Student: A phenylalanine sits on a helix of our target, a DUF2225 domain-containing protein, in a site that mixes hydrophobic side chains with lysines and an arginine.

The target is: MNQPLQMYDKKYKCPICSNITVSKKVFTDKIIIKSYDEDMKPNYEGVNPLLYSVVVCSQCFYTALEQDFEHQVSPIYMEEVRKVQNEINIPEGISFSQERDHKTAIFAYALATLFYNAKKQPCRVAEMYLRMAWLYREMSDKENELKALARALVYFEECYTKANLDTEKEPMVLFYLGEISYKLGKIEDATKWFSRLVTDYRNVNSFYVKAGRDRWQSIREETR

The starting minibinder is: MKYVSFPKSEAKDALKKLLEELKEKGEEPMVIPVDFPSNSDKDPDYVLVHTDSGKLYLLEFKR

The predicted pose of the binder on its target:
């Protein structure tokens, strides 16, 4: 009995150089989440979509999440984006269009941080470091997981203070501020973030409000 | 991103010097072996170094 295909090649047009870039995409009906970690990291069955969330242009190495990749870059950021792009030199033996292992996916996320920083998008930078931390966790690389989380925290703090967050996004940001602070041993900070999440959004039906409430209670029981 | 190539015989010293320089600047670099053309031997062909300031180094170790 043959296994059905789990992924396909999807074409993306680079907004910088117009190159058609191929990247793997997991079929939607093959995305199966079997569990979540305490920080709401999804654990997949079969192929892992976290490995393919980021598209890397095969010609100019412009890098972004697949949902952002084809968006036009604002003219006010283009000079810095081109500066980042011109400094990137990737040898021919490295490809992002084929199946990815964890190390290749982490490299792609690292490239994405350069471009999201150039575009002044700290919420996206935070998300890239968080996904890198999750991949390090899957590799049992605790040292690099904690380093990536520390970086994610800095950018989630910037995201919270500088971005115009709405009621859909702010609960998620507050949850990660609390959870990452806790994992880094900053218990007082974690408590303040979770308290703010649960209090300010008590009447909002959000996955992150429920998760934050449960997580905060669990943490208080551990640290009695 | 900086791409730098070394003979394999110099790989450990070159990486060590880079990491020491970064740590003297107060950075906590992430070090990622990238084994695209080779298997997971103890001497990888590439190492990615990702700094706190957001810079990338790709070190290639040539045989």
């Amino acid at each position: 009995m043959n296994q059905p295909l789990q992924m396909y090649d999807k074409k993306y047009k680079c907004p910088i150089c117009s190159n058609i870039t191929v990247s793997k995409k997991v079929f939607t009906d093959k995305i199966i989440i079997k569990s979540y970690d305490e920080d709401m990291k999804p654990n997949y069955e079969g192929v892992n979509p976290l490995l393919y969330s980021v598209v890397v242009c095969s010609q100019c190495f412009y890098t972004a999440l697949e949902q952002d990749f084809e968006h036009q870059v604002s003219p006010i950021y283009m000079e810095e984006v081109r500066k980042v792009q011109n400094e990137i030199n990737i040898p021919e033996g490295i490809s992002f269009s084929q199946e990815r292992d964890h190390k290749t996916a982490i490299f792609a996320y690292a490239l994405a941080t350069l471009f999201y920083n150039a575009k002044k998008q700290p919420c996206r930078v935070a998300e890239m470091y968080l996904r890198m931390a999750w991949l390090y966790r899957e590799m049992s690389d605790k040292e690099n997981e904690l380093k990536a989380l520390a970086r994610a925290l800095v950018y989630f703090e910037e995201c919270y203070t500088k971005a115009n967050l709405d009621t859909e996004k702010e609960p998620m940001v507050l949850f990660y501020l609390g959870e990452i602070s806790y994992k880094l041993g900053k218990i007082e900070d974690a408590t303040k973030w979770f308290s703010r999440l649960v209090t300010d959004y008590r009447n909002v039906n959000s996955f992150y409000v429920k998760a934050g409430r449960d997580r905060w209670q669990s943490i208080r029981e551990e640290t009695r | 991103m900086k791409y730098v190539s070394f003979p394999k015989s110099e790989a450990k010293d070159a990486l060590k010097k880079l990491l020491e320089e970064l740590k003297e600047k107060g950075e906590e670099p992430m070090v990622i072996p990238v084994d695209f053309p080779s298997n997971s031997d103890k001497d990888p062909d590439y190492v990615l170094v990702h700094t706190d300031s957001g810079k990338l180094y790709l070190l290639e170790f040539k045989r």

Tutor: That is the target's Phe107. All structures and binding effects here come from computer modelling, not measurement.

Student: Is Pro29Trp, in a binder loop, likely to strengthen binding?

Tutor: No, it probably weakens it greatly. Pro29 makes a backbone hydrogen bond to the target's Lys147, whereas the candidate cannot be placed reliably on the target. Perhaps tryptophan is too bulky for this loop.

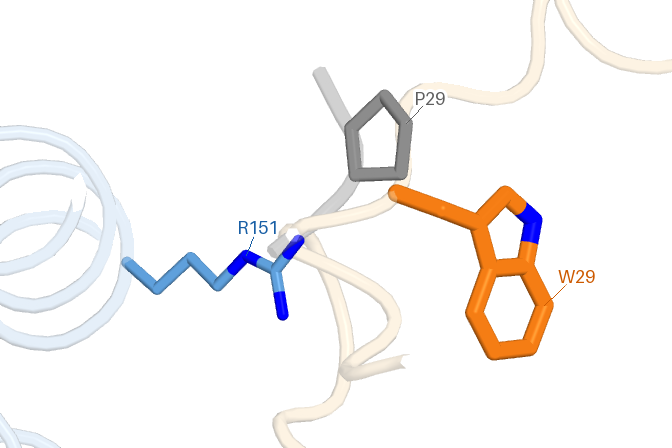
Pro29Trp is overlaid on the earlier pose, with the old side chain gray, the new one orange and the target's Arg151 blue. Here and below, any dashes link polar atoms that lie close in one sampled model; the discussion ignores those that don't recur across predictions.

Student: True or false: Ile32Leu, on the binder's second strand, leaves binding about the same.

Tutor: False; predicted binding is far better, and this becomes the current lead. Both side chains touch the target's Lys103, but leucine exchanges Tyr136 for Ile106. The binder's Met30 also gains the target's Tyr129, and its Leu56 reaches Phe107. Moving the side chain's branch point may let the sheet settle more snugly.

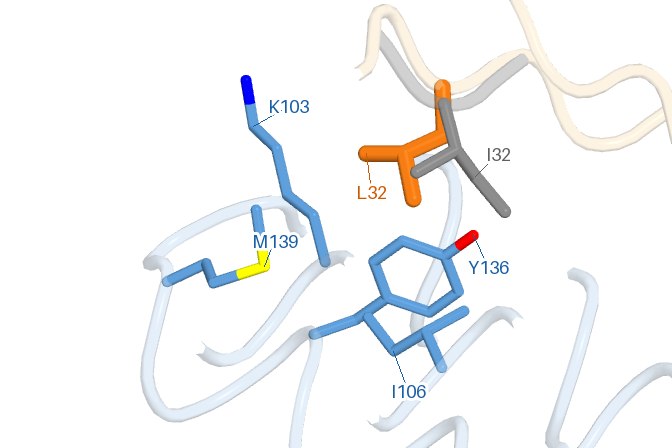
Ile32Leu is shown with the target's Lys103, Ile106, Tyr136 and Met139.

Student: Suppose someone swaps in Leu48Phe on the third strand. Is that an upgrade?

Tutor: No, a predicted downgrade. Leucine rests against the target's Phe107. The new ring keeps that contact and adds Ala110, but the binder's Leu56 and Leu58 both lose Phe107, which suggests crowding.

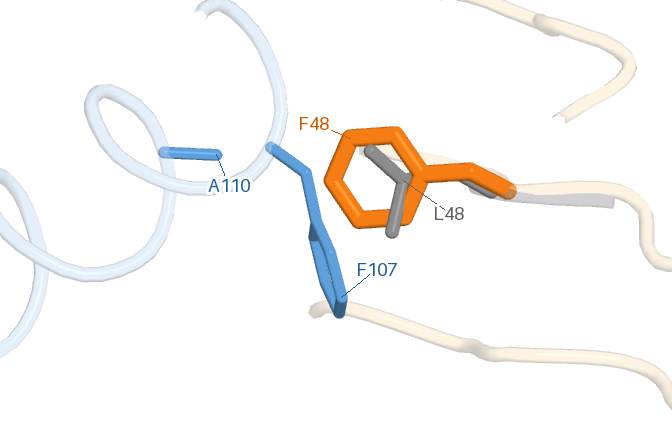
Leu48Phe is shown with the target's Phe107 and Ala110.

Student: Is the loop replacement Asp52His likely to help?

Tutor: No, it probably weakens binding greatly. In the current lead, aspartate forms a salt bridge with the target's Arg151; histidine merely leans against it. The binder's His50 and Phe36 also lose the target's Met132 and Thr104, respectively, so the cost may extend beyond charge.

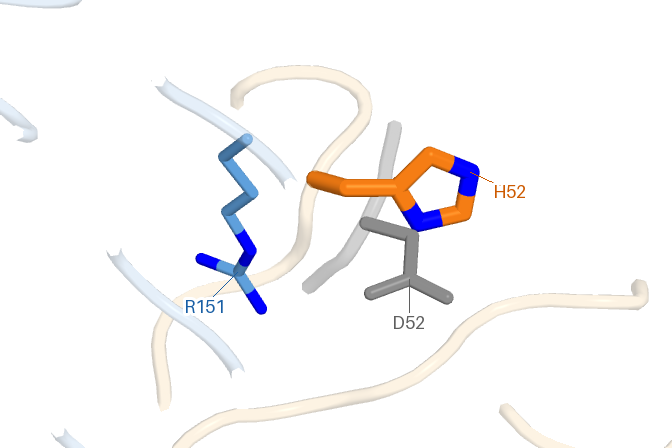
Asp52His is shown with the target's Arg151.

Student: True or false: a candidate with Leu58Glu, on the fourth strand, binds about as well as the current lead.

Tutor: False; it is predicted to bind far worse. Leucine covers the target's Pro91 and Phe107, and with glutamate no dependable arrangement emerges. Burying a charge against those nonpolar rings is probably costly.

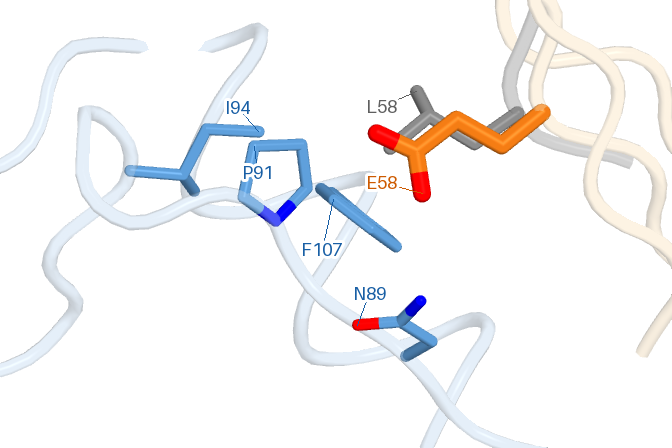
Leu58Glu is overlaid on the earlier pose beside the target's Asn89, Pro91, Ile94 and Phe107.

Student: Would Tyr3Leu, Glu28Asp and Val34Ile together be an upgrade?

Tutor: Yes, a predicted upgrade, and all three join Ile32Leu in the current lead. On the first strand, Leu3 keeps tyrosine's contacts with the target's Asn89 and Pro91. Loop residue Asp28 forms a salt bridge with the target's Lys147, which glutamate only grazes. On the second strand, position 34 shifts from the target's Lys103 to Phe107, a natural partner for isoleucine. This candidate alone cannot apportion the credit.

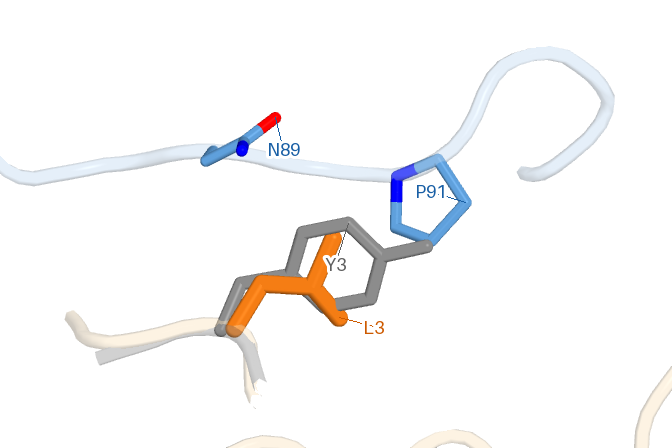
Tyr3Leu is shown with the target's Asn89 and Pro91.

Student: Is Pro29Thr likely to strengthen binding?

Tutor: No, it is probably neutral, so proline stays. Threonine keeps the backbone hydrogen bond to the target's Lys147, suggesting that a modest side chain can stand in for the ring.

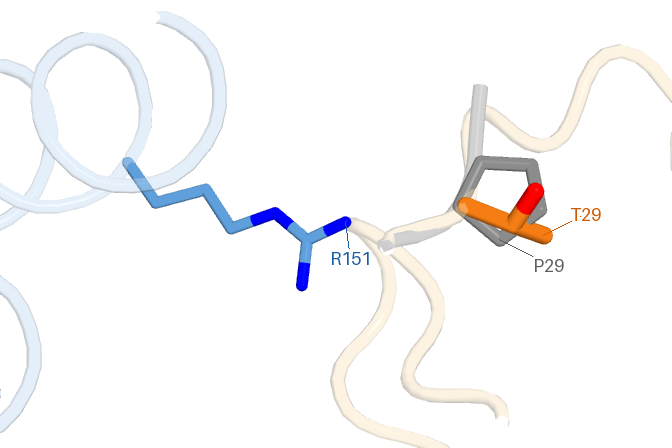
Pro29Thr is shown with the target's Arg151.

Student: True or false: combining Pro29Asp, His50Gln and Asp52Glu makes little difference.

Tutor: False; computed binding is far worse. On the third strand, Gln50 keeps histidine's hydrogen bonds to the target's Tyr129 and Arg151 and adds one to Thr113, but loses packing against Ala110 and Met132. The binder's Asp29 keeps its backbone bond, while positions 28 and 52 lose their salt bridges. Any of these losses may contribute.

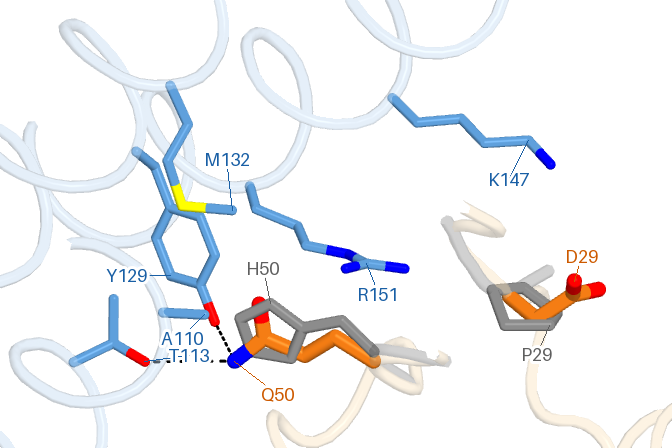
His50Gln and Pro29Asp are shown with the target's Ala110, Thr113, Tyr129, Met132, Lys147 and Arg151.

Student: Suppose Leu3Gln, Ile34Glu and His50Trp go in together. An upgrade?

Tutor: No, a large predicted downgrade. Gln3 trades packing for a hydrogen bond to the target's Asn89, and Glu34 leaves Phe107 without finding a steady partner. Trp50 reaches the target's Ile106 and Tyr136 but gives up Ala110 and Tyr129. Lost hydrophobic coverage is a plausible cause, though no replacement is isolated.

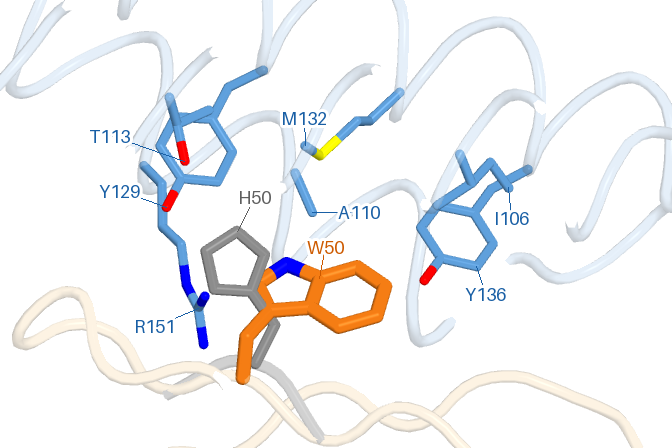
His50Trp is shown with target residues including Ile106, Ala110, Tyr129, Met132 and Tyr136.

Student: Is Leu48Phe likely to strengthen the current lead, now that its surroundings differ?

Tutor: No, it probably weakens binding again. The ring still adds the target's Ala110 to Phe107, but now the binder's Met30 loses the target's Tyr129 and Met132. In both settings, extra bulk seems to cost packing elsewhere.

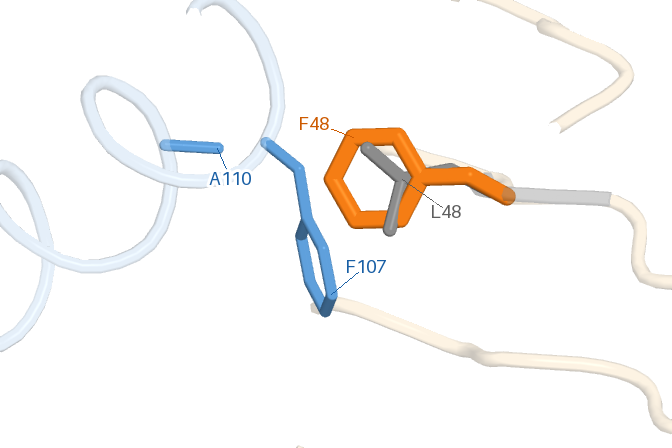
Leu48Phe is shown beside the target's Phe107 and Ala110.

Student: True or false: the Asp52Gln candidate and the current lead bind about equally.

Tutor: True, as modelled, and aspartate stays. Glutamine gives up the salt bridge and only brushes the target's Arg151. The bridge therefore looks dispensable, and histidine's penalty may have more to do with shape.

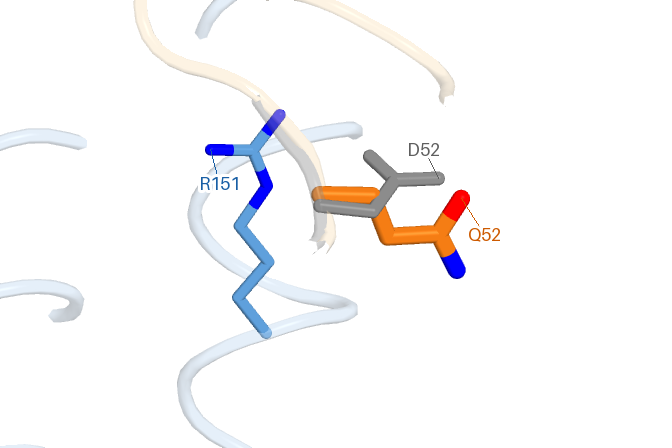
Asp52Gln is shown with the target's Arg151.

Student: Would swapping in Met1Asn, Leu32Phe and Phe36Ile be an upgrade?

Tutor: No, a steep downgrade is expected. At the binder's tip, position 1 exchanges the target's Ile88, Asn89 and Phe107 for Glu87. Loop position 36 exchanges the target's Ile94 and Phe107 for Gly93. Phe32 adds the target's Tyr136, but the binder's Pro33 loses its backbone bond to Lys103. Uncovering Phe107 may matter, although the three effects cannot be separated.

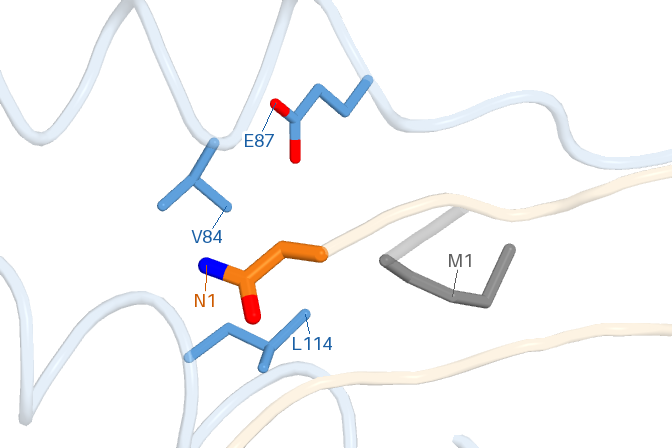
Met1Asn is shown with the old binder overlaid on the new pose, near the target's Val84, Glu87 and Leu114.

Student: Is Asp28Glu likely to strengthen binding?

Tutor: No, it is probably neutral, and aspartate remains. Restoring glutamate removes the salt bridge to the target's Lys147 with little consequence. The earlier joint gain thus probably owes more to Tyr3Leu, Val34Ile or both.

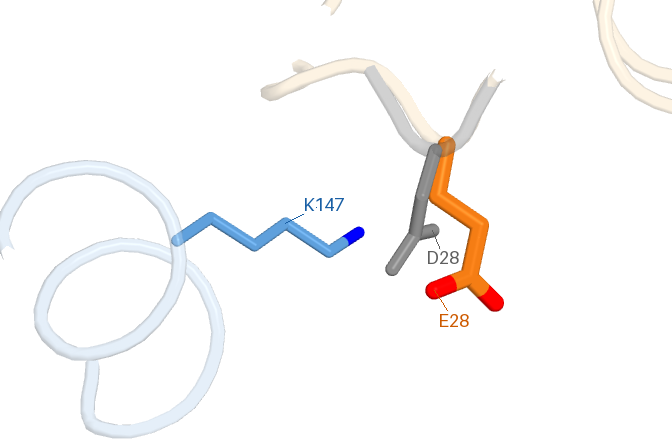
Asp28Glu is shown with the target's Lys147.

Student: True or false: Val31Gln, on the second strand, leaves binding about equal.

Tutor: False; predicted binding is worse. Both residues make a backbone hydrogen bond to the target's Asn144, so the contacts do not explain it. Valine's preference for strands might help hold the binder's shape.

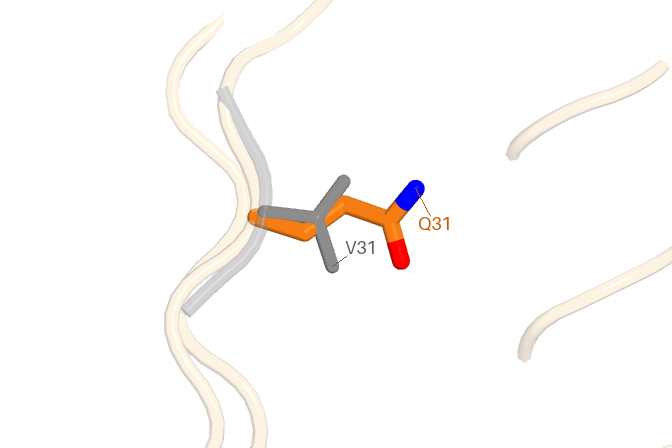
Val31Gln is shown with no target residue close enough to draw.

Student: Suppose someone combines Met30Leu, Leu48Arg and Glu60Arg. Is that an upgrade?

Tutor: No, a large predicted downgrade, with no trustworthy placement on the target. On the second strand, Met30 normally spans the target's Tyr129, Met132, Asn144, Lys147, Ala148 and Arg151, while Glu60, on the fourth, scarcely meets Pro91. Losing methionine's reach or putting a charge at position 48 beside Phe107 could each be responsible.

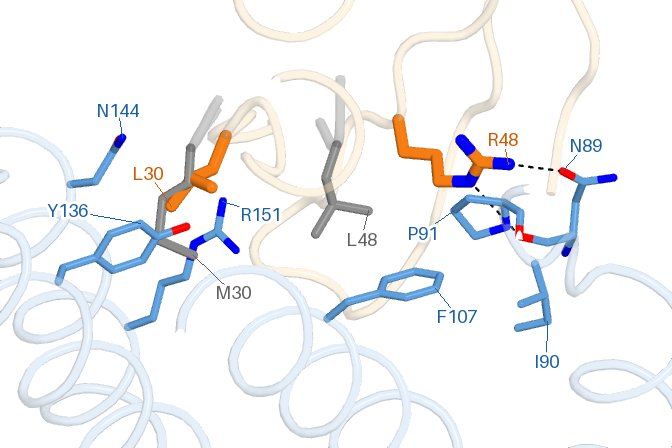
Met30Leu and Leu48Arg are shown with target residues including Pro91, Phe107, Tyr136, Asn144 and Arg151.

Student: Which design comes out best overall?

Tutor: The one carrying Tyr3Leu, Glu28Asp, Ile32Leu and Val34Ile. Its interface is confidently modelled, and it is predicted to bind far better than the start.

Its sequence is: MKLVSFPKSEAKDALKKLLEELKEKGEDPMVLPIDFPSNSDKDPDYVLVHTDSGKLYLLEFKR

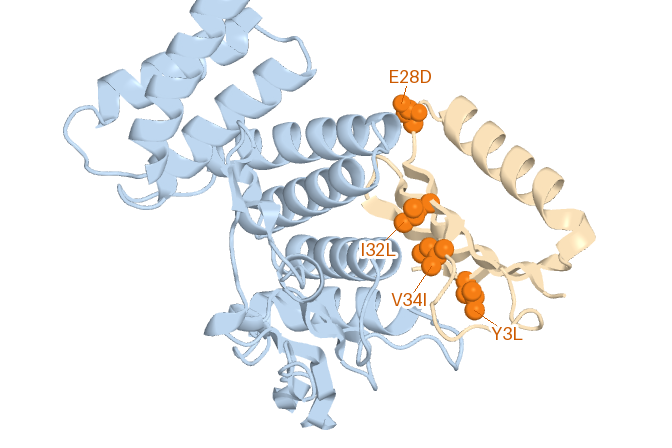
The final complex shows the target in pale blue and the binder in pale orange, with replaced side chains as orange spheres.

Student: So what does this target want from a binder?

Tutor: The predictions favor a closely fitted hydrophobic face, with the binder's Met1, Ile34, Phe36, Leu48 and Leu58 around the target's Phe107, Leu3 and Tyr46 against its Pro91, and Leu56 along its helix. Leucine at binder position 32, reaching the target's Ile106, has the clearest individual support. Flexible Met30 and hydrogen-bonding His50 cover the target's Tyr129 and Met132, though the case for keeping them rests on combined replacements.

They also favor valine at binder position 31 and a compact residue at 29, while the salt bridges from 28 and 52 each appear optional. They disfavor charges on the hydrophobic face, phenylalanine at 48, tryptophan at 29 and histidine at 52.